User: The target is a DUF3805 domain-containing protein from Chitinophagaceae, possibly a single domain of it. Where does this antibody Fv sit on it?

Target: MSQIKLISYISQSATFKILYPKDFILNEDEDGIVTITSPITYSNLTLSGYHGNIEIDEKVLTEFFEDATEAYIPISPTTKDITTDRLYIEQAFKQDNINWIWWAVAKENQIIMISVNSEDELSEEDYNLYRYMIDQIEIYPAEFED

Starting Fv: VH: QVQLQESGPGLVAPSQSLSITCTVSGFSFSGSVMNWVRQPPGKGLEWLGMIWTDGAIFYNSALKSRLSISKDNSKSQVFLKMNSLHTDDTARYYCARLQGGFFFYWGQGTTVTVSS VL: DIVLTQSPASLSASVGETVTITCRASGNTENVLAWYQQKQGKSPQLLVYYADDLEDGVPSRFSGSGSGTQYSLKINSLQPDDFGSYYCQHSDYKSTTFGGGTKLEIK

In silico complex, binder last:
């Protein structure tokens, strides 16, 4: 962390901004899915935004998260955190010998679904890096023409 | 391979409007964040505004009341309109594509002269 | 919005000299800082992005440095082809900002 040079990236749809290590490889595909890959551990952090015309509450976010992760095998309890600024869900999973952590973060009418996968279990240091990156995400409310 | 080409009116009278079209080829236009930048003769670069892929639009605050940006994904075109022209709006107008916060691709620019 | 203050506004130097152009930001750019070269009558061309990454085809005698609010472009062993104007740039969610420019003249 303190020795890692961080840079920022804003998704092309202007949904979120993320800080990430400069030596990691970032790609945004034509569907707006952002993937950030460690060149050392080959773990992949993936971010995708979802929005609607309603404010997202804990129930809506929990149902969305459970639906999105339905195919994965849970290996931890769900962790939830609610602040005045946003909603947060985290849970660890396994699928096909790949370790997964999924997060869902919501603010106003936006949900950012985030996952990391790796063949090996994440070290505490790697987890803390990804958690820091998620904590620093800026979520931009979508402007709808209503 | 990527090309951005501006097309504008050349000469325009004060108080009138200008309209400039930027046509993009060689890359996915719908996945492009497009910006307008102008440069008065002998002066620096001045950002005018941008349009994100989801349609969010932001303008230079000093010029916002006179500017309008729009796009047509089916034609791979982004448009700039400026109303109530003054002679100091004389400039070369560029479109440029923003990637990761930077302009890797610029059009050639089109010169607009505002004169009686 | 972030303001970029570029200095010097103009600069004359001889072929073979080393020159440095600076760009100060009014706030942290998170290293989203670029340098452009513009030759007379041409469009700007990207030289450096993310403060210190050289664009493909840019000679290695150009280098960028800095972080936070302080940035520099250095040109070693100045060549006749290097004269023109130089601009720093930052973008965020709501705006793009350019420095005022530096006109580099070769003696």

Expert: It covers strands and loops near the N-terminus, plus a loop near the C-terminus. With each chain numbered sequentially, the heavy chain meets target Q12, S13 and A14, while the light chain lies along target L6 to S8 and reaches K5, K17, K22 and Y140. All structures and outcomes here are computed, with no binding measurements behind them.

User: What does light-chain E30F/Y93S do?

Expert: This design is predicted to bind much more weakly than the start, which remains the baseline. E30 in CDR-L1 forms a salt bridge with target K17 and a hydrogen bond with target S8, neither of which a phenylalanine side chain can supply. Y93 in CDR-L3 rests against target A14 and Y140. The variant cannot be placed reliably, and either substitution could be responsible.

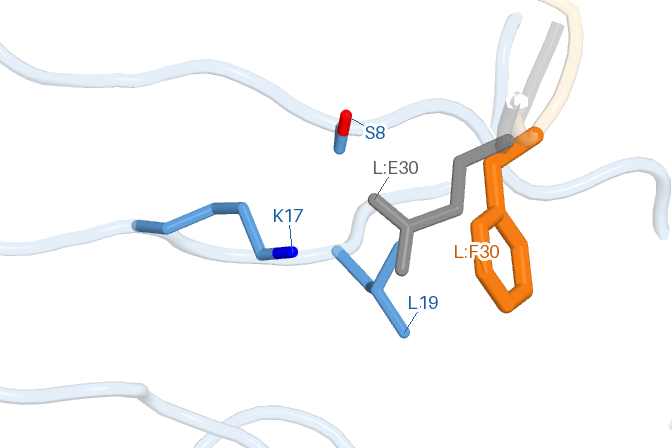
Light-chain E30F overlaid on the baseline pose near target S8, K17 and L19, with the old side chain gray, the new one orange and target residues blue. Throughout, dashed lines are the polar contacts of just the one model drawn; the text follows the consensus of the predictions, so the two can differ.

User: And light-chain Y50Q/D92L?

Expert: The pair is predicted to diminish binding sharply and is dropped. Y50 in CDR-L2 lies against target I7 and hydrogen-bonds to the target S8 backbone, while D92 in CDR-L3 only grazes target I10. Losing the ring may matter, but no dependable complex emerges to show it.

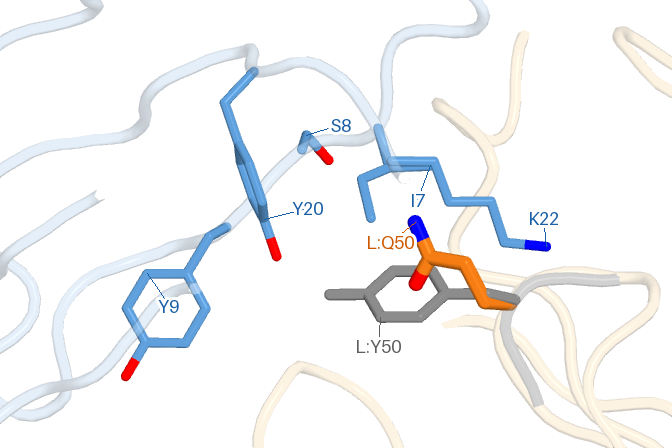
Light-chain Y50Q overlaid on the baseline pose near target I7, S8 and K22.

User: What about heavy-chain G100K?

Expert: It is predicted to bind more tightly and becomes the baseline. Glycine at this CDR-H3 position hardly reaches target Y9. Lysine lies against that ring and hydrogen-bonds to the target L26 backbone, so its length and polar tip probably both help. Light-chain Y50 loses its hydrogen bond to target S8.

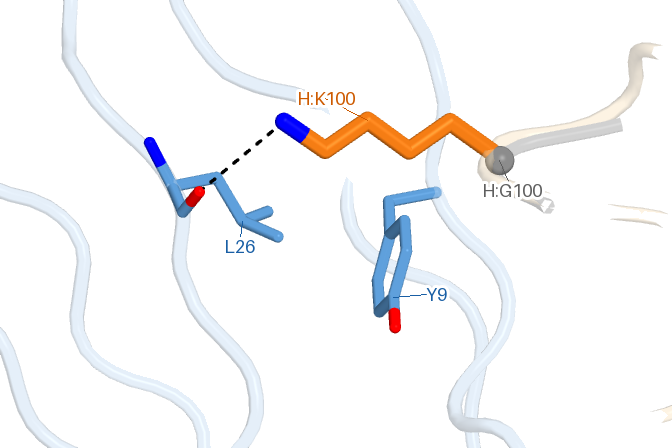
Heavy-chain G100K with target Y9 and L26.

User: Heavy-chain W52Y?

Expert: It is predicted to be tolerated, without gain, so the baseline stays. Tryptophan in CDR-H2 covers target I10, Q12 and A14. Tyrosine keeps these and adds target S13, while heavy-chain G31 gains a backbone hydrogen bond to target Q12. Either ring seems to suit this loop.

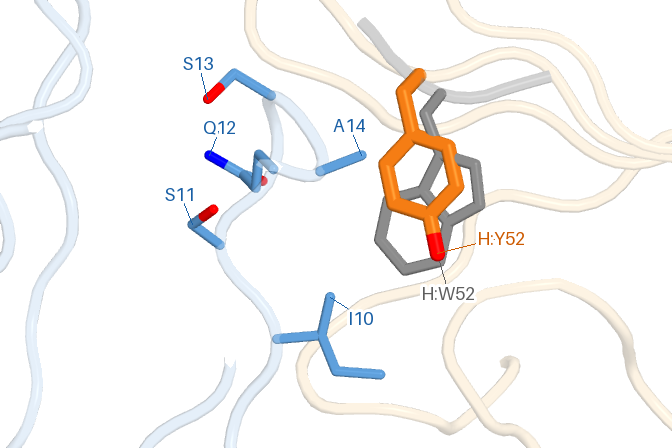
Heavy-chain W52Y with target I10 through A14.

User: Heavy-chain W52R with light-chain E30D?

Expert: This is a far poorer predicted binder, with no trustworthy placement, and is discarded. Arginine puts a flexible, charged group where a ring covered target I10 and A14, and aspartate shortens the reach toward target S8 and K17. Their effects cannot be separated.

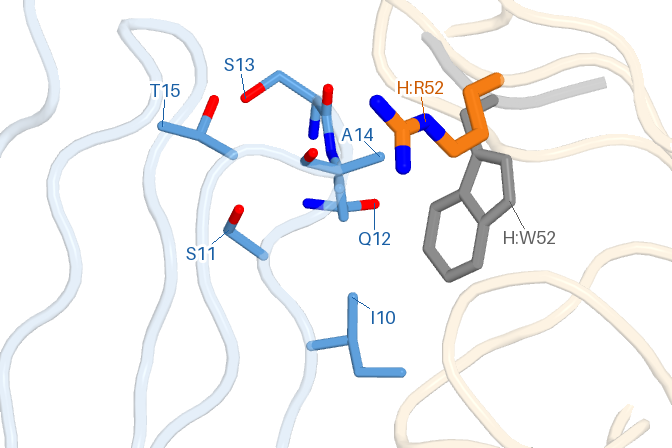
Heavy-chain W52R overlaid on the baseline pose near target I10 through T15.

User: How does light-chain E30K fare?

Expert: It is predicted to be severely damaging, so glutamate stays. The new contacts are uncertain, but replacing the salt-bridge partner of target K17 with another lysine probably turns attraction into repulsion.

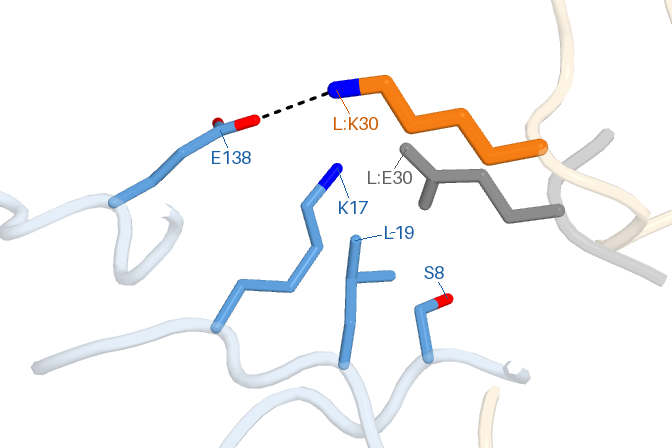
Light-chain E30K with target S8, K17, L19 and E138.

User: And light-chain D52L?

Expert: It is far inferior by the score and is dropped. D52 in CDR-L2 forms salt bridges with target K5 and K22. With leucine, the Fv finds no convincing position, plausibly because a hydrophobic side chain cannot balance those charges.

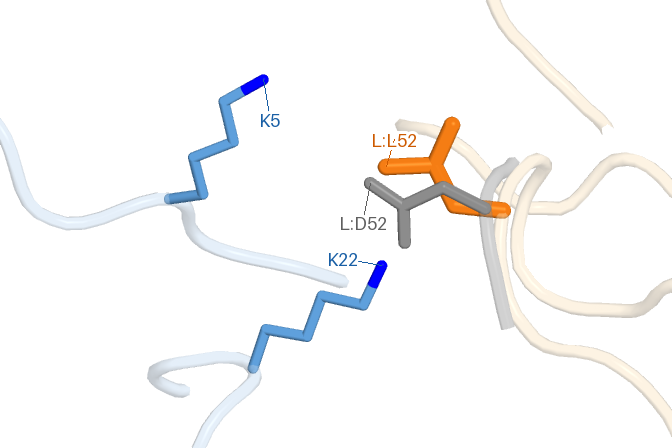
Light-chain D52L with target K5 and K22.

User: Heavy-chain G31S with light-chain Y93R?

Expert: Together they are predicted to boost binding, and both enter the baseline. Arginine keeps tyrosine's contacts with target A14 and Y140 and adds a hydrogen bond to the A14 backbone. In CDR-H1, serine brushes target Q12 as glycine does, and also target E30. The contacts suggest arginine contributes more, though it is not tested alone.

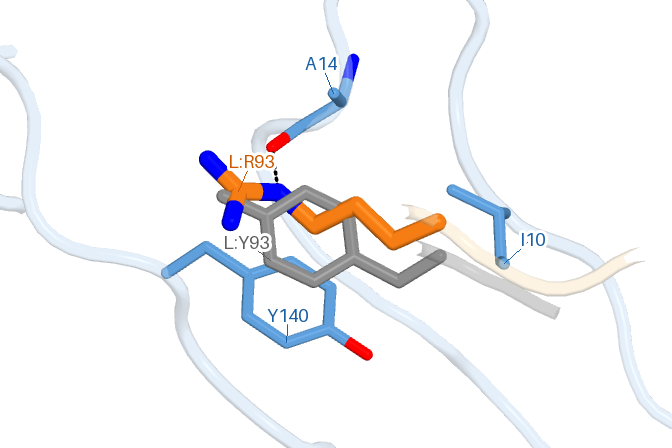
Light-chain Y93R with target I10, A14 and Y140.

User: What happens with heavy-chain A56I and light-chain K94R?

Expert: The design is a better predicted binder and becomes the baseline. Neither original residue contacts the target consistently. I56 in CDR-H2 now skims target S13 and A14, R94 in CDR-L3 just reaches target E143, and light-chain Y50 gains a backbone hydrogen bond to target K5. These modest changes do not clearly explain the gain.

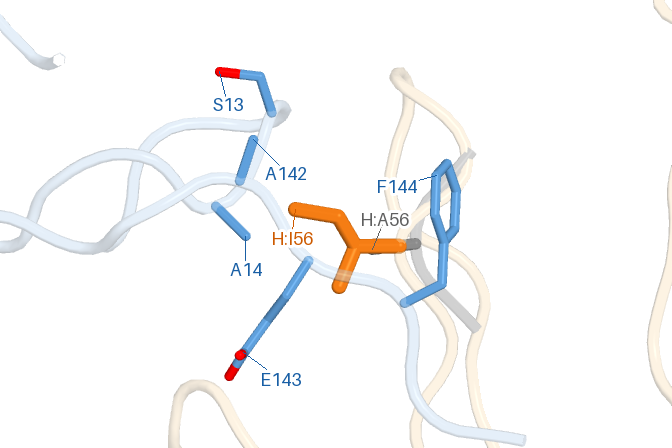
Heavy-chain A56I with target S13, A14 and A142 through F144.

User: Light-chain E30D/R93Y?

Expert: It is predicted to bind more weakly and is not kept. Aspartate retains the salt bridge to target K17 but loses the hydrogen bond to target S8, perhaps because it is shorter. Tyrosine gives up the bond to the target A14 backbone, and light-chain Y50 loses its bond to target K5. Any of these losses could contribute.

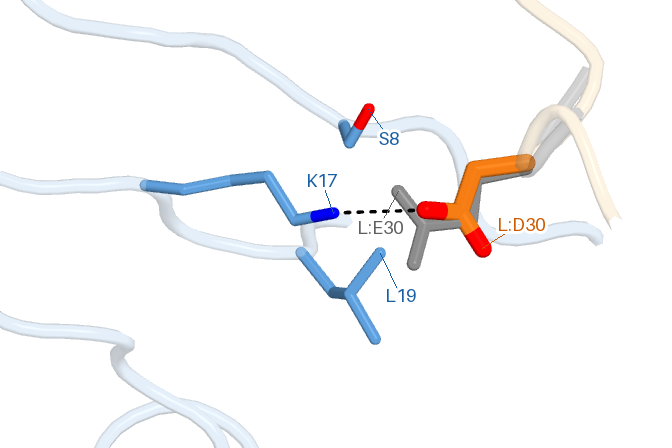
Light-chain E30D with target S8, K17 and L19.

User: Heavy-chain D54S with light-chain T96V?

Expert: Predicted binding is essentially unchanged, and the baseline stands. In CDR-H2, serine keeps aspartate's contact with target S13 and adds a hydrogen bond to its backbone. Position 96 in CDR-L3 makes no lasting contact either way. Light-chain E30 and V32 lose their packing against target L19 and S8 respectively, possibly offsetting the new bond.

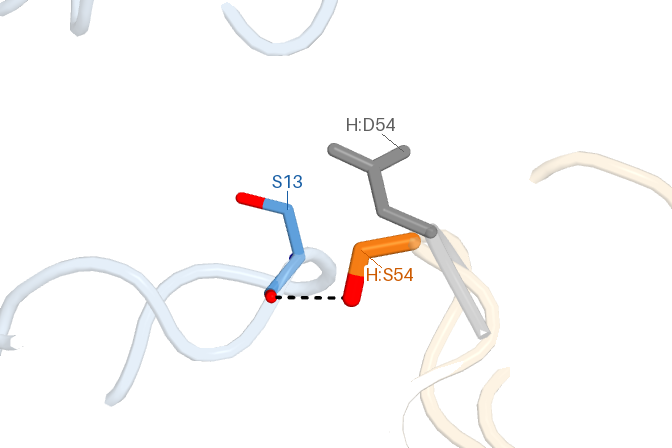
Heavy-chain D54S with target S13.

User: What about heavy-chain I56A with light-chain R93Y?

Expert: These reversions are predicted to diminish binding, so neither is kept. Alanine loses the faint contacts with target S13 and A14, tyrosine again lacks the bond to target A14, and light-chain Y50 again lets go of target K5. Both designs restoring light-chain Y93 fall behind, which supports arginine without isolating it.

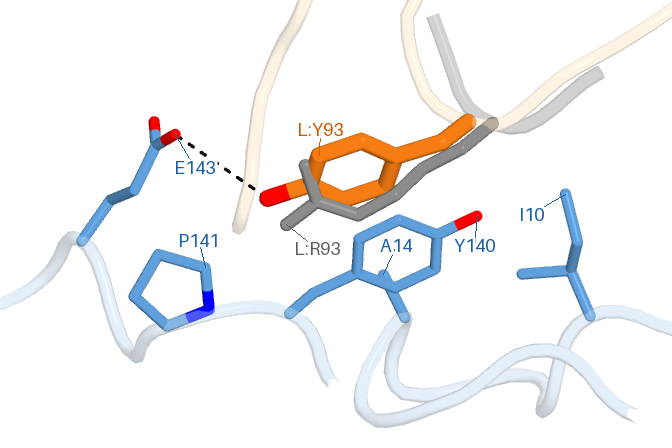
Light-chain R93Y with target I10, A14 and Y140.

User: Heavy-chain W52Y/F102I?

Expert: The pair is predicted to be advantageous and joins the baseline. Tyrosine again adds target S13 to tryptophan's contacts, while light-chain Y50 loses its bond to target K5. Neither residue at position 102 in CDR-H3 steadily meets the target. Since W52Y alone is neutral on an earlier baseline, F102I or the changed background may matter, but the contacts do not show how.

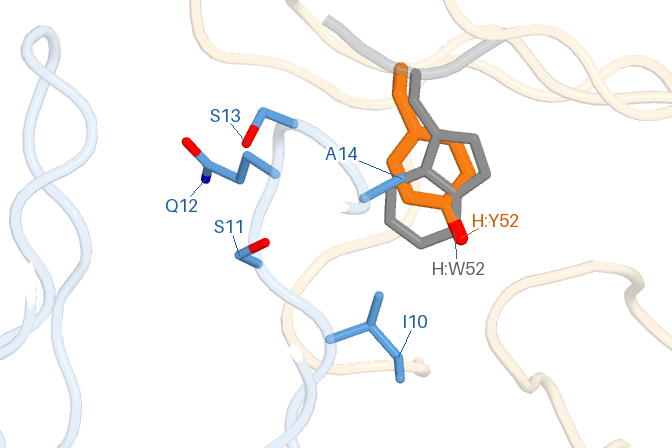
Heavy-chain W52Y beside target I10 through A14.

User: And light-chain V32H?

Expert: It is a poorer predicted binder, so valine stays. Valine in CDR-L1 sits against target S8, whereas histidine only brushes target I7 and S8. The larger, more polar ring probably fits this strand less well.

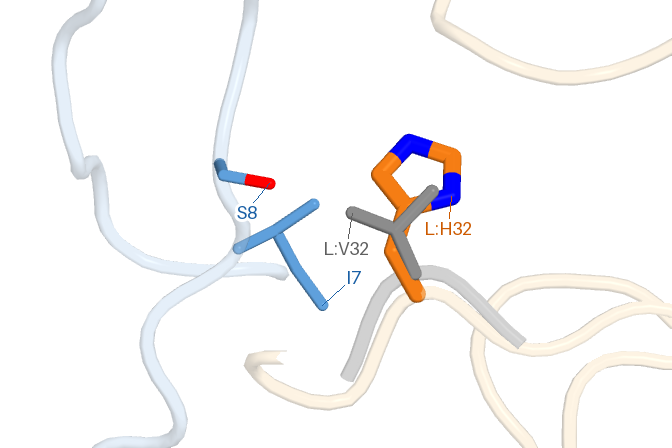
Light-chain V32H with target I7 and S8.

User: Heavy-chain D54N/K100G?

Expert: It is about level with the baseline by the score and is not adopted. Glycine gives up lysine's hold on target Y9 and L26. Asparagine stays against target S13 and adds a hydrogen bond to its backbone, heavy-chain I56 meets target F144, and light-chain E30 gains a backbone hydrogen bond with target S8. These gains may compensate for the missing lysine.

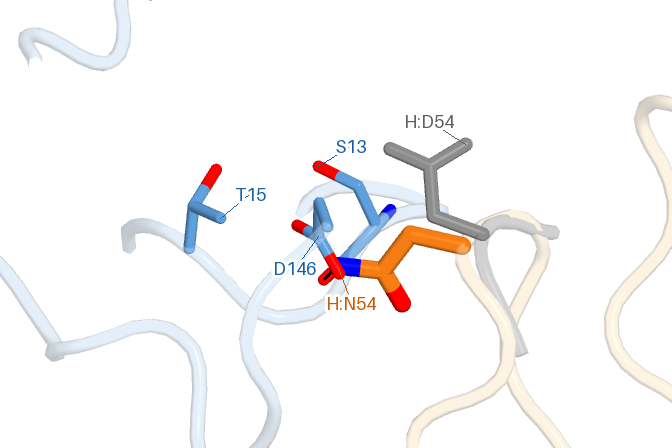
Heavy-chain D54N with target S13, T15 and D146.

User: Which design is best overall, and what does this target want?

Expert: The best carries heavy-chain G31S/W52Y/A56I/G100K/F102I and light-chain Y93R/K94R. It is predicted to bind far more tightly than the start, with a confidently modelled interface.

Final Fv: VH: QVQLQESGPGLVAPSQSLSITCTVSGFSFSSSVMNWVRQPPGKGLEWLGMIYTDGIIFYNSALKSRLSISKDNSKSQVFLKMNSLHTDDTARYYCARLQKGIFFYWGQGTTVTVSS VL: DIVLTQSPASLSASVGETVTITCRASGNTENVLAWYQQKQGKSPQLLVYYADDLEDGVPSRFSGSGSGTQYSLKINSLQPDDFGSYYCQHSDRRSTTFGGGTKLEIK

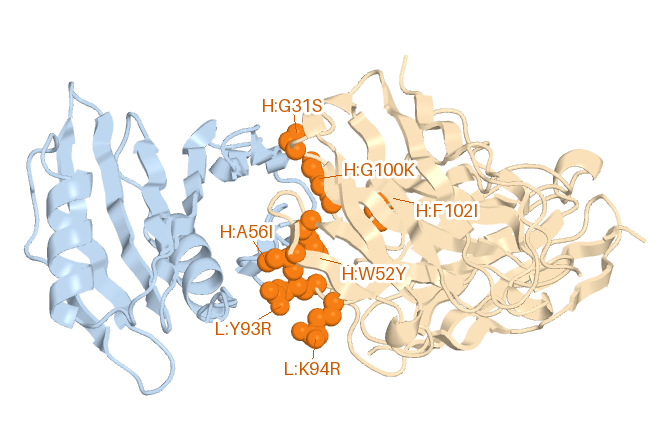
The final complex, with the target pale blue, the Fv pale orange and side chains that differ from the start as orange spheres.

The predictions favor light-chain acids facing the target's lysines: E30 at target K17 and S8, and D52 at target K5 and K22, supported by light-chain D53. Along target I7 and S8, they favor compact light-chain V32 and probably aromatic light-chain Y50.

Over target I10 to A14, the favored designs keep a ring at heavy-chain 52, beside the hydrogen bonds of heavy-chain T53. Long side chains that both pack and bond to the target backbone also appear useful: light-chain R93 at target A14 and Y140, and heavy-chain K100 at target Y9 and L26, although that lysine is dispensable alongside heavy-chain D54N. Heavy-chain 54 accepts several small polar residues.

The predictions most clearly disfavor lysine at light-chain 30 and leucine at light-chain 52, and less severely histidine at light-chain 32.